# Side-chain mutations in a minibinder against a HesB/YadR/YfhF-family protein

The starting design was a helical minibinder of 74 residues, modelled against a HesB/YadR/YfhF-family protein from Paenibacillaceae.

Target sequence: MHLRVTAEAIQRFQSDWGYSAGDTVRIFVRYSGFSASGPYSFGIMKDQPQHPAVSETVDGITFFMEENDLWFLDNRELVLDANGEDIVIVHDGMAI

Starting binder sequence: SEYERFAKFMKRVLAKNKDDVEAVLKDGDKGALAALLDDEDVHSMIAYWAHRLKLPPGTSFVDLLRIVARVANQ

Folding the sequences together gives this model.
Amino acid sequence: MHLRVTAEAIQRFQSDWGYSAGDTVRIFVRYSGFSASGPYSFGIMKDQPQHPAVSETVDGITFFMEENDLWFLDNRELVLDANGEDIVIVHDGMAI
Amino acid sequence: SEYERFAKFMKRVLAKNKDDVEAVLKDGDKGALAALLDDEDVHSMIAYWAHRLKLPPGTSFVDLLRIVARVANQ
């Protein structure tokens, strides 16, 4: 089970989101109730780890998910990628 | 255990947001609802229970909040 951040995504995070070395960045499950892919989506924000379950550090920036969100990964990989200027989140081959 | 850790997390989140939760559930307060929708831990809690209880897609955030608050009082 992995969290991965592509080179393309890290470049966008540094240039457009203002993330830099030493930052800790949380990915969390949001409840939306509606979408083509189901009632869930992901949020991304700077936060301090409390009980991180998975993490990936790229260029000194640590991306992590808390234990409370791990159920959504279902032992699969979550990839933070970029499509042009947009960050896309890929879970088991599906962008969400 | 996972259940015990999540139960403690759930109770902490509800306690932190007690006034907003009560305002939403009792009065339908729109400002309190907006504050809850803006909280990442509230989202994590709500999403987990939507999944665990296998609730239909489209179950409202407020209905889920009411269910979670009831479970926490058990």

Binder helix 3 formed most of the interface. It lay along the target strand bearing R26 and F28 through Y31, and also reached target Y40, M45, D69 and W71. Binder helix 1 met target E67 and N68, while helix 4 and the loop before it approached target Y31.

All structures and outcomes described here were predicted by computation, and none was measured in an experiment. Each mutant was made from the best design so far, called the parent, and compared with it.

## H51→V

Consider H51→V, which greatly worsened predicted binding. In helix 3, the histidine had rested against target W71 while its backbone formed a hydrogen bond to target Y40. With valine, the binder could not be placed reliably on the target. A short, β-branched side chain may both reach W71 poorly and strain the helix. H51 was retained.

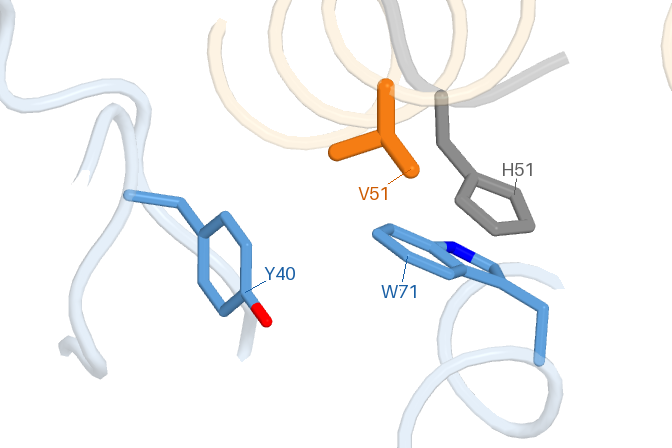
H51→V, with the old side chain in gray, the new one in orange, and target Y40 and W71 in blue. Only one of the repeated predictions is pictured each time, with dashes for its possible hydrogen bonds; only those that persist from model to model count as bonds in the text.

## E40→P

Predicted affinity following E40→P turned out much higher. The glutamate had lain against target F28 and M45, with its negative charge near that of target D47. Proline kept the nonpolar contacts and added target R26, while binder R5 gained packing against target E67. Relief of charge repulsion probably helped, and proline is often well tolerated at the start of a helix. This mutant became the parent.

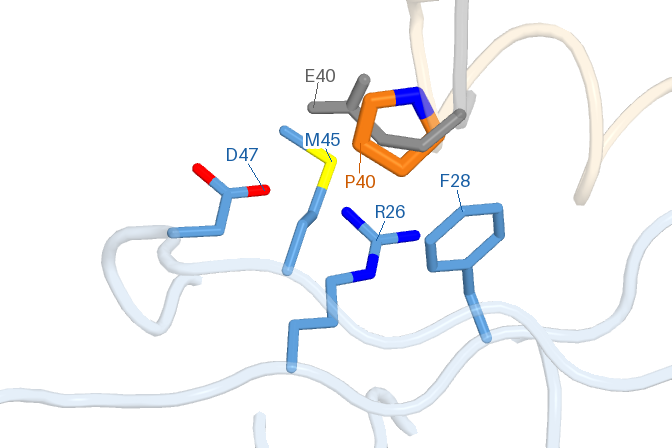
E40→P beside target R26, F28, M45 and D47.

## H43→F

Once the binder acquired H43→F, the modelled complex was far less stable. Both rings, projecting from helix 3, contacted target F28 and R30, but only histidine could hydrogen-bond to the backbone of target Y31. Binder P57 also lost contact with target P39. The site appeared to need a polar ring, and H43 stayed.

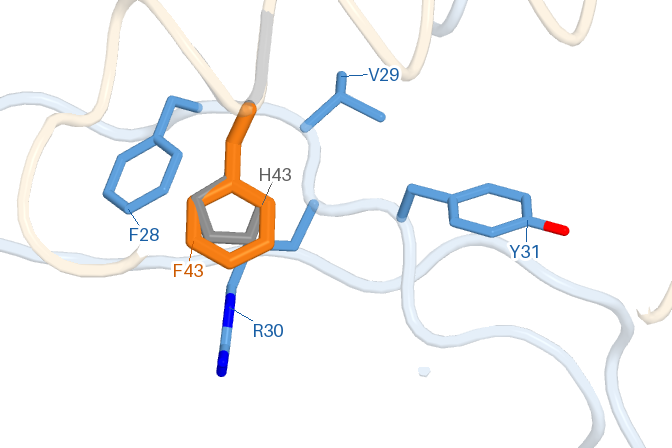
H43→F with target F28, V29, R30 and Y31.

## F6→N

The mutation F6→N improved predicted binding. The phenylalanine in helix 1 had leaned on target N68, whereas asparagine only grazed it in this model. That reduced contact did not explain the gain, although a small amide may suit this polar patch better than a large hydrophobic ring. N6 was carried forward with P40.

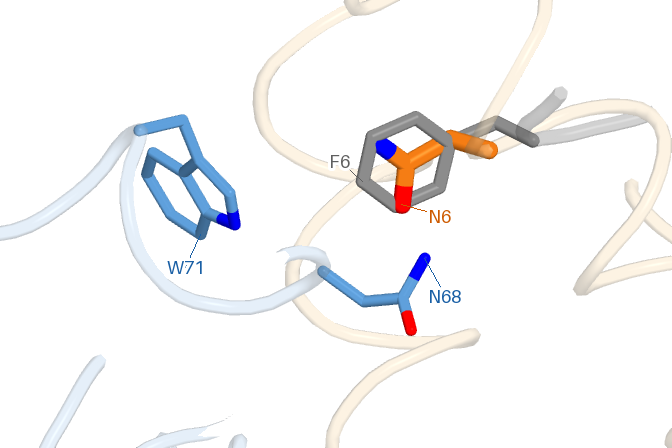
F6→N near target N68 and W71.

## A50→I

Computed affinity after A50→I was lower. Alanine in helix 3 had touched target Y31, and isoleucine extended the contact to target Y40. The branched side chain may have been too bulky for the space beside these tyrosines, so that the added contact amounted to crowding. The parent kept A50.

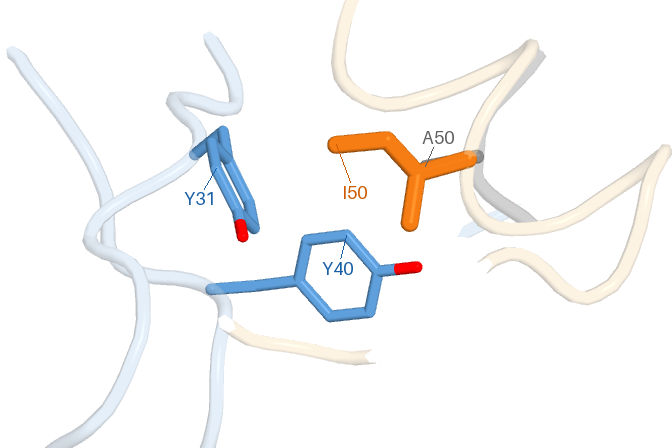
A50→I beside target Y31 and Y40.

## A47→L

With A47→L, the complex was predicted to be less stable. This helix 3 alanine had fitted against target V29 and Y40, and leucine reached target R30 and Y31 as well. Binder H43 and F61 gained interactions with target Y31, but binder A50 lost that contact, and the H51 backbone lost its hydrogen bond to target Y40. Leucine seemed to have shifted the seating of the helix and was not kept.

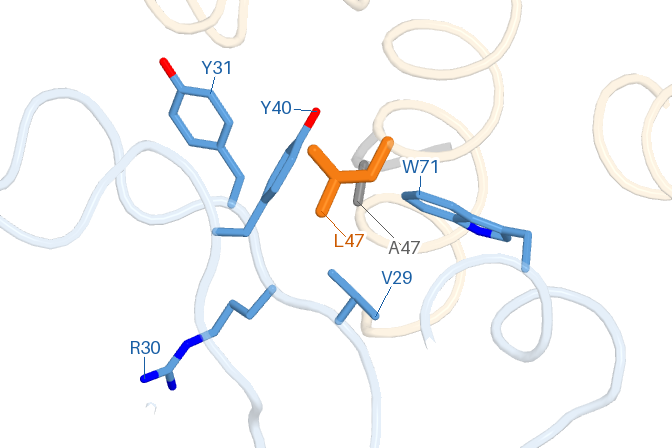
A47→L among target V29, R30, Y31, Y40 and W71.

## F9→P

Consider next F9→P, which sharply weakened predicted binding. Phenylalanine had rested on target N68, which proline scarcely reached, and the salt bridge between binder R5 and target E67 disappeared. Proline lacks the amide hydrogen needed within a helix, so it probably distorted helix 1 besides removing a contact. F9 remained.

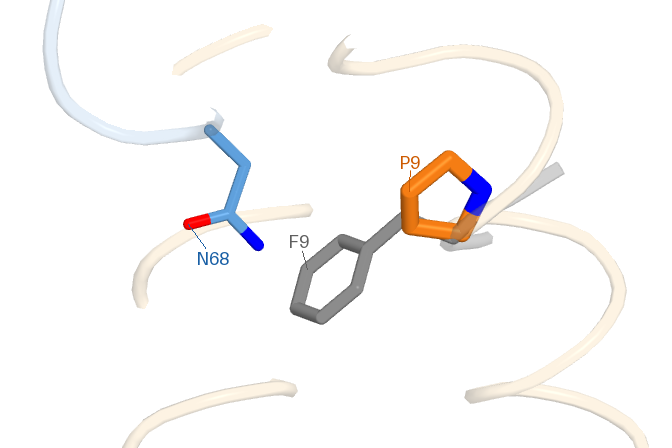
F9→P opposite target N68.

## R5→K

Predicted affinity following R5→K was essentially unchanged. Lysine preserved the salt bridge from helix 1 to target E67, though without arginine's additional packing, and binder N6 settled against target N68. Either positive side chain appeared adequate, and the parent kept R5.

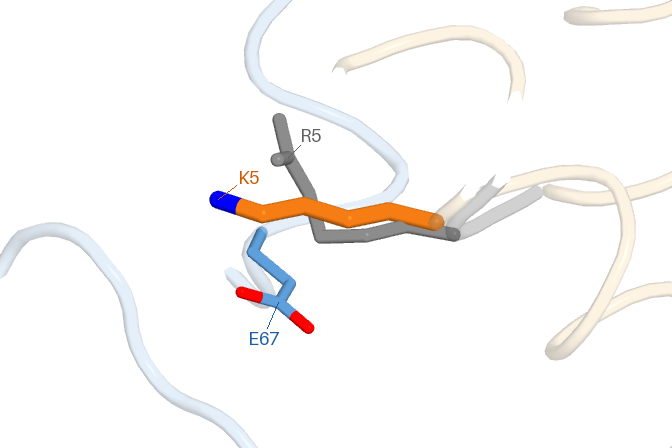
R5→K opposite target E67.

## A47→S

When the binder acquired A47→S, the modelled complex became more stable. Serine kept alanine's contacts with target V29 and Y40 and added hydrogen bonds to the target backbone at V29 and Y31. Its hydroxyl seemed to satisfy polar groups along the strand while adding very little bulk, unlike leucine. S47 joined N6 and P40 in the parent.

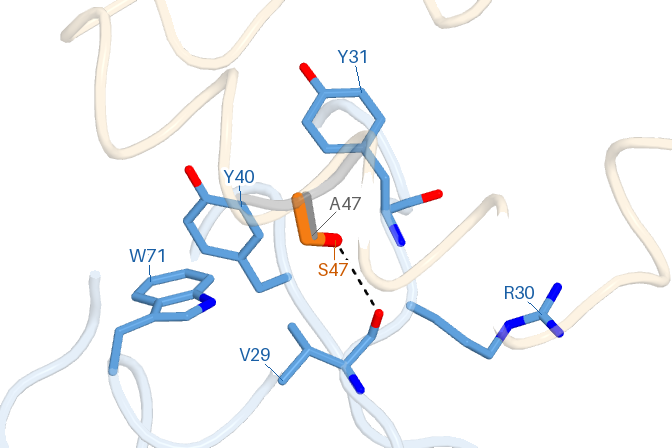
A47→S among target V29, R30, Y31, Y40 and W71.

## I46→V

The mutation I46→V left predicted binding about the same. Valine, shorter by one carbon, still reached target Y31 from helix 3, although binder A50 lost its contact with that ring. Position 46 apparently tolerated a modest trimming of its hydrophobic side chain. With no clear gain, I46 stayed.

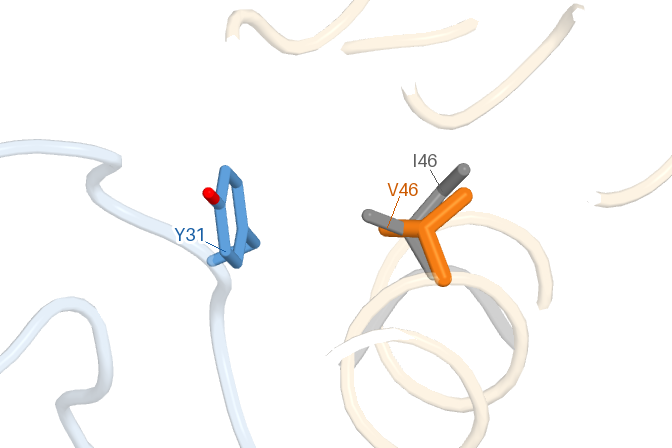
I46→V beside target Y31.

## S44→D

Computed affinity after S44→D turned out far lower. The serine in helix 3 had hydrogen-bonded to both target R26 and D69. The mutant gave no dependable binding arrangement, so its contacts could not be read. Aspartate might suit the arginine, but it normally cannot donate a side-chain hydrogen bond and would probably repel target D69. S44 was retained.

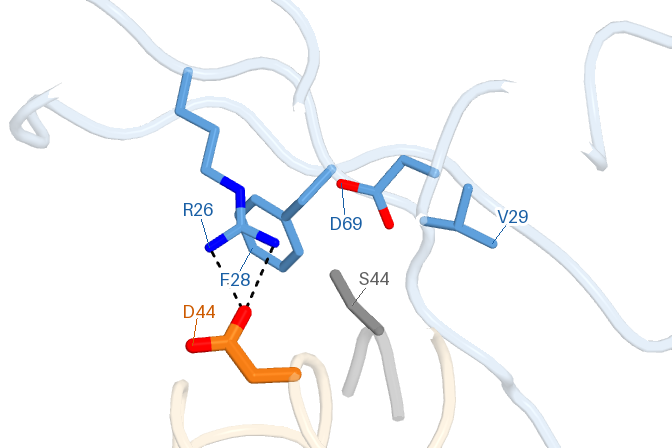
S44→D with target R26, F28, V29 and D69.

## F9→V

With F9→V in the binder, the predicted complex was less stable. Valine made only marginal contact with target N68, where phenylalanine had packed. Binder N6 lost a hydrogen bond to N68 that was present in the current parent, and binder D41 came near the like charge of target D47. Together with the proline mutant, this suggested that position 9 needed a large side chain, and F9 stayed.

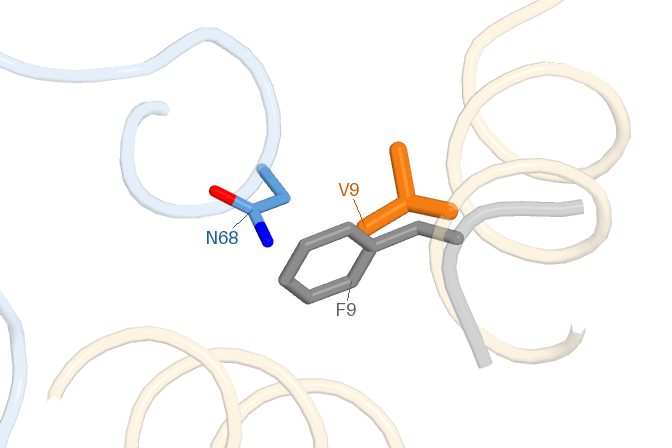
F9→V opposite target N68.

## H51→M

Consider H51→M, which had little effect on predicted binding. Methionine reproduced both the contact with target W71 and the backbone hydrogen bond to target Y40. Set beside the valine result, this implied that reach and compatibility with the helix mattered more than the imidazole ring itself. The parent was unchanged.

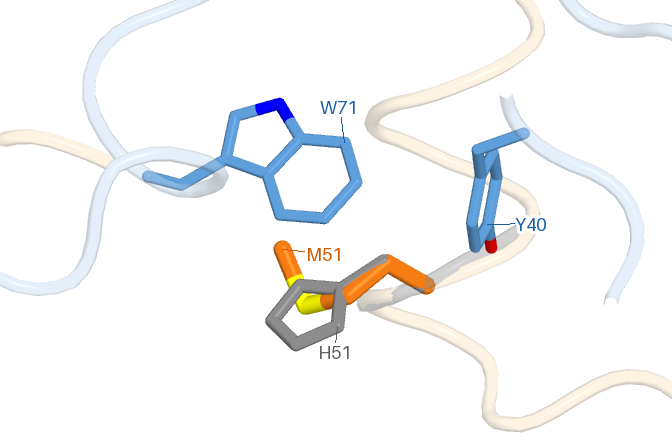
H51→M beside target Y40 and W71.

## F61→V

Modelled affinity following F61→V was about the same. The phenylalanine in helix 4 had only brushed target Y31. Valine made fuller contact with that tyrosine while binder A50 lost its own, so the two changes may have offset each other. The mutation was not carried forward.

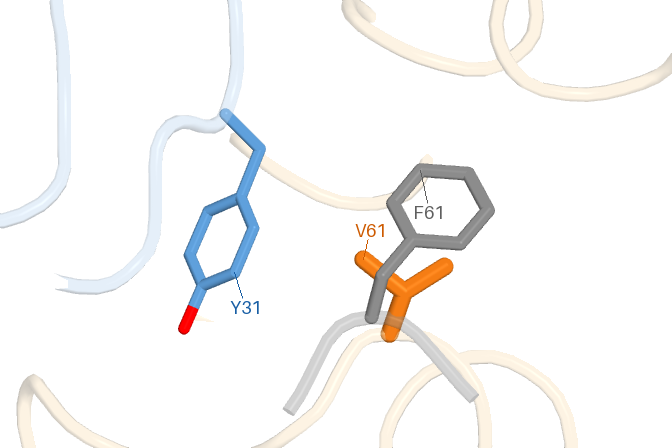
F61→V near target Y31.

## L37→Y

After the binder acquired L37→Y, the complex was predicted to be about as stable as before. Leucine in helix 2 had hardly reached target R30. Tyrosine lay against it, and binder H43 gained packing against target Y31. These additions brought no clear benefit, perhaps because position 37 lay at the rim of the interface. L37 remained.

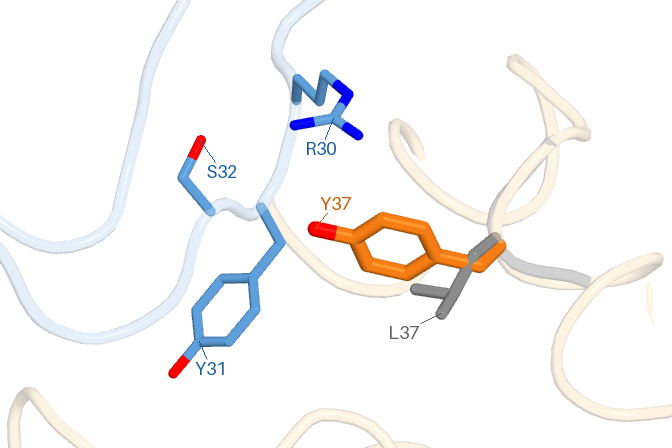
L37→Y near target R30, Y31 and S32.

## S47→F

The mutation S47→F made predicted binding much worse. Phenylalanine still touched target V29 and Y40 and reached W71 and F72, but gave up serine's hydrogen bonds to the strand. Although binder E2 gained contact with target W71, binder A50 parted from target Y31, and the hydrogen bonds from binder N6 to target N68 and from binder H51 to target Y40 were lost. As with leucine, bulk probably unseated the helix. S47 stayed.

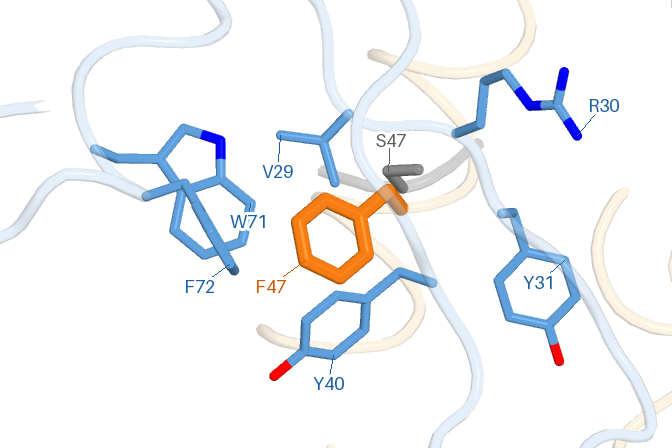
S47→F among target V29, Y31, Y40, W71 and F72.

## F61→A

Predicted affinity after F61→A turned out largely unchanged. Neither side chain made much contact with target Y31. In the binder loop, P57 lost its backbone hydrogen bond to Y31 and its contact with target P39, without evident cost. Like valine, alanine suggested that the ring at position 61 was dispensable, but it offered no advantage and was not kept.

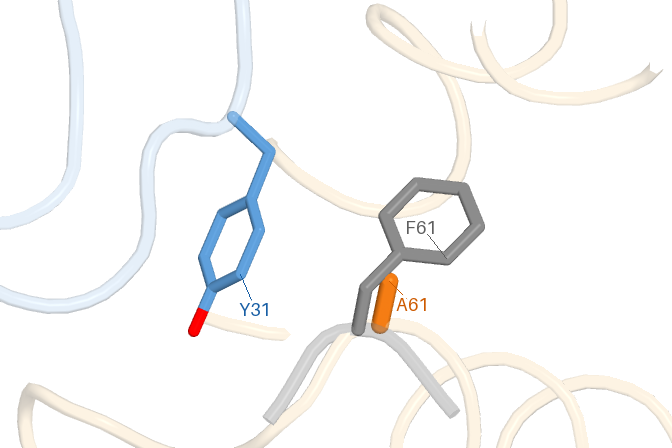
F61→A near target Y31.

## A50→L

With A50→L, the modelled complex was less stable. In this parent, alanine touched target Y31 and Y40. Leucine added target P39, and binder F61 gained packing against Y31, but hydrogen bonds from binder N6 to target N68 and from the binder P57 backbone to target Y31 disappeared. As with isoleucine, the likely problem was lack of room. A50 was retained.

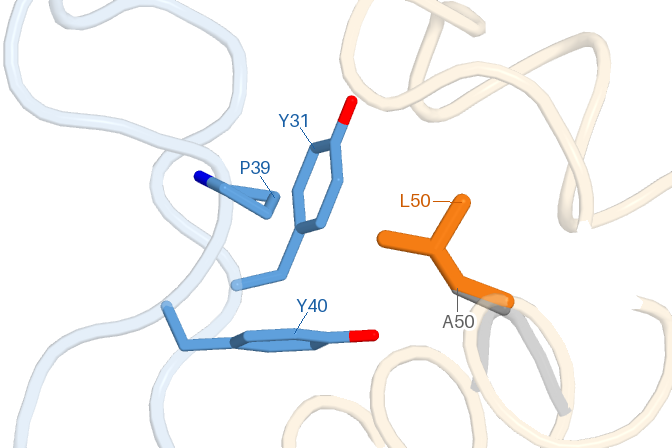
A50→L beside target Y31, P39 and Y40.

## R70→E

Consider R70→E, which left predicted binding much as it was. Neither arginine nor glutamate at this helix 4 position made persistent contact with the target, which probably explains why even a charge reversal mattered so little. The parent kept R70.

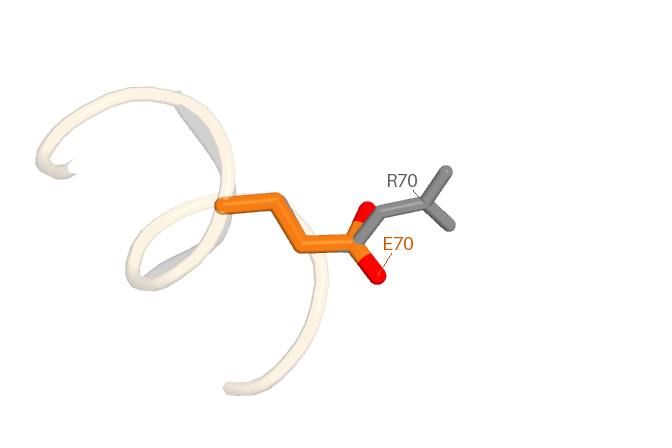
R70→E, with no target residue close enough to be drawn.

## The final design and what the target favored

The best design combined F6→N, E40→P and A47→S. It ranked far above the start in predicted binding, and its interface was modelled with confidence.

Final binder sequence: SEYERNAKFMKRVLAKNKDDVEAVLKDGDKGALAALLDDPDVHSMISYWAHRLKLPPGTSFVDLLRIVARVANQ

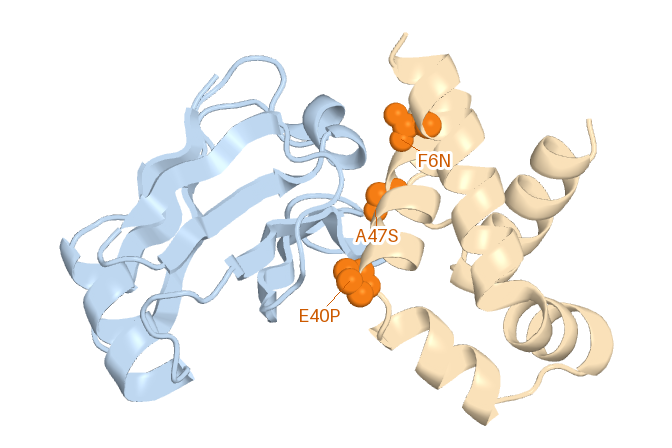
The final complex, with the target in pale blue, the binder in pale orange, and side chains that differ from the start as orange spheres.

The predictions favored an interface carried by a closely seated helix 3. Proline at binder position 40 suited target F28 and M45 without placing a negative charge beside target D47. Binder H43 and S47 supplied hydrogen bonds to the target strand's backbone, the S44 hydroxyl linked target R26 and D69, and binder D41 paired with R26. Around target Y31 and Y40, the models preferred a small alanine at position 50 and accepted isoleucine or valine at 46. Target W71 was met by binder Y48 and by position 51, where histidine or methionine served.

On helix 1, the predictions favored a positive residue at position 5 opposite target E67, with a polar asparagine at 6 and a large phenylalanine at 9 beside target N68. Binder positions 37, 61 and 70 tolerated the mutations tried.

The changes to avoid, according to these models, were bulk at positions 47 and 50, acidic residues at 40 and 44, a nonpolar ring at 43, valine at 51, and valine or proline at 9. Along the target strand, small side chains and well-placed hydrogen bonds were favored over simply enlarging the area of contact.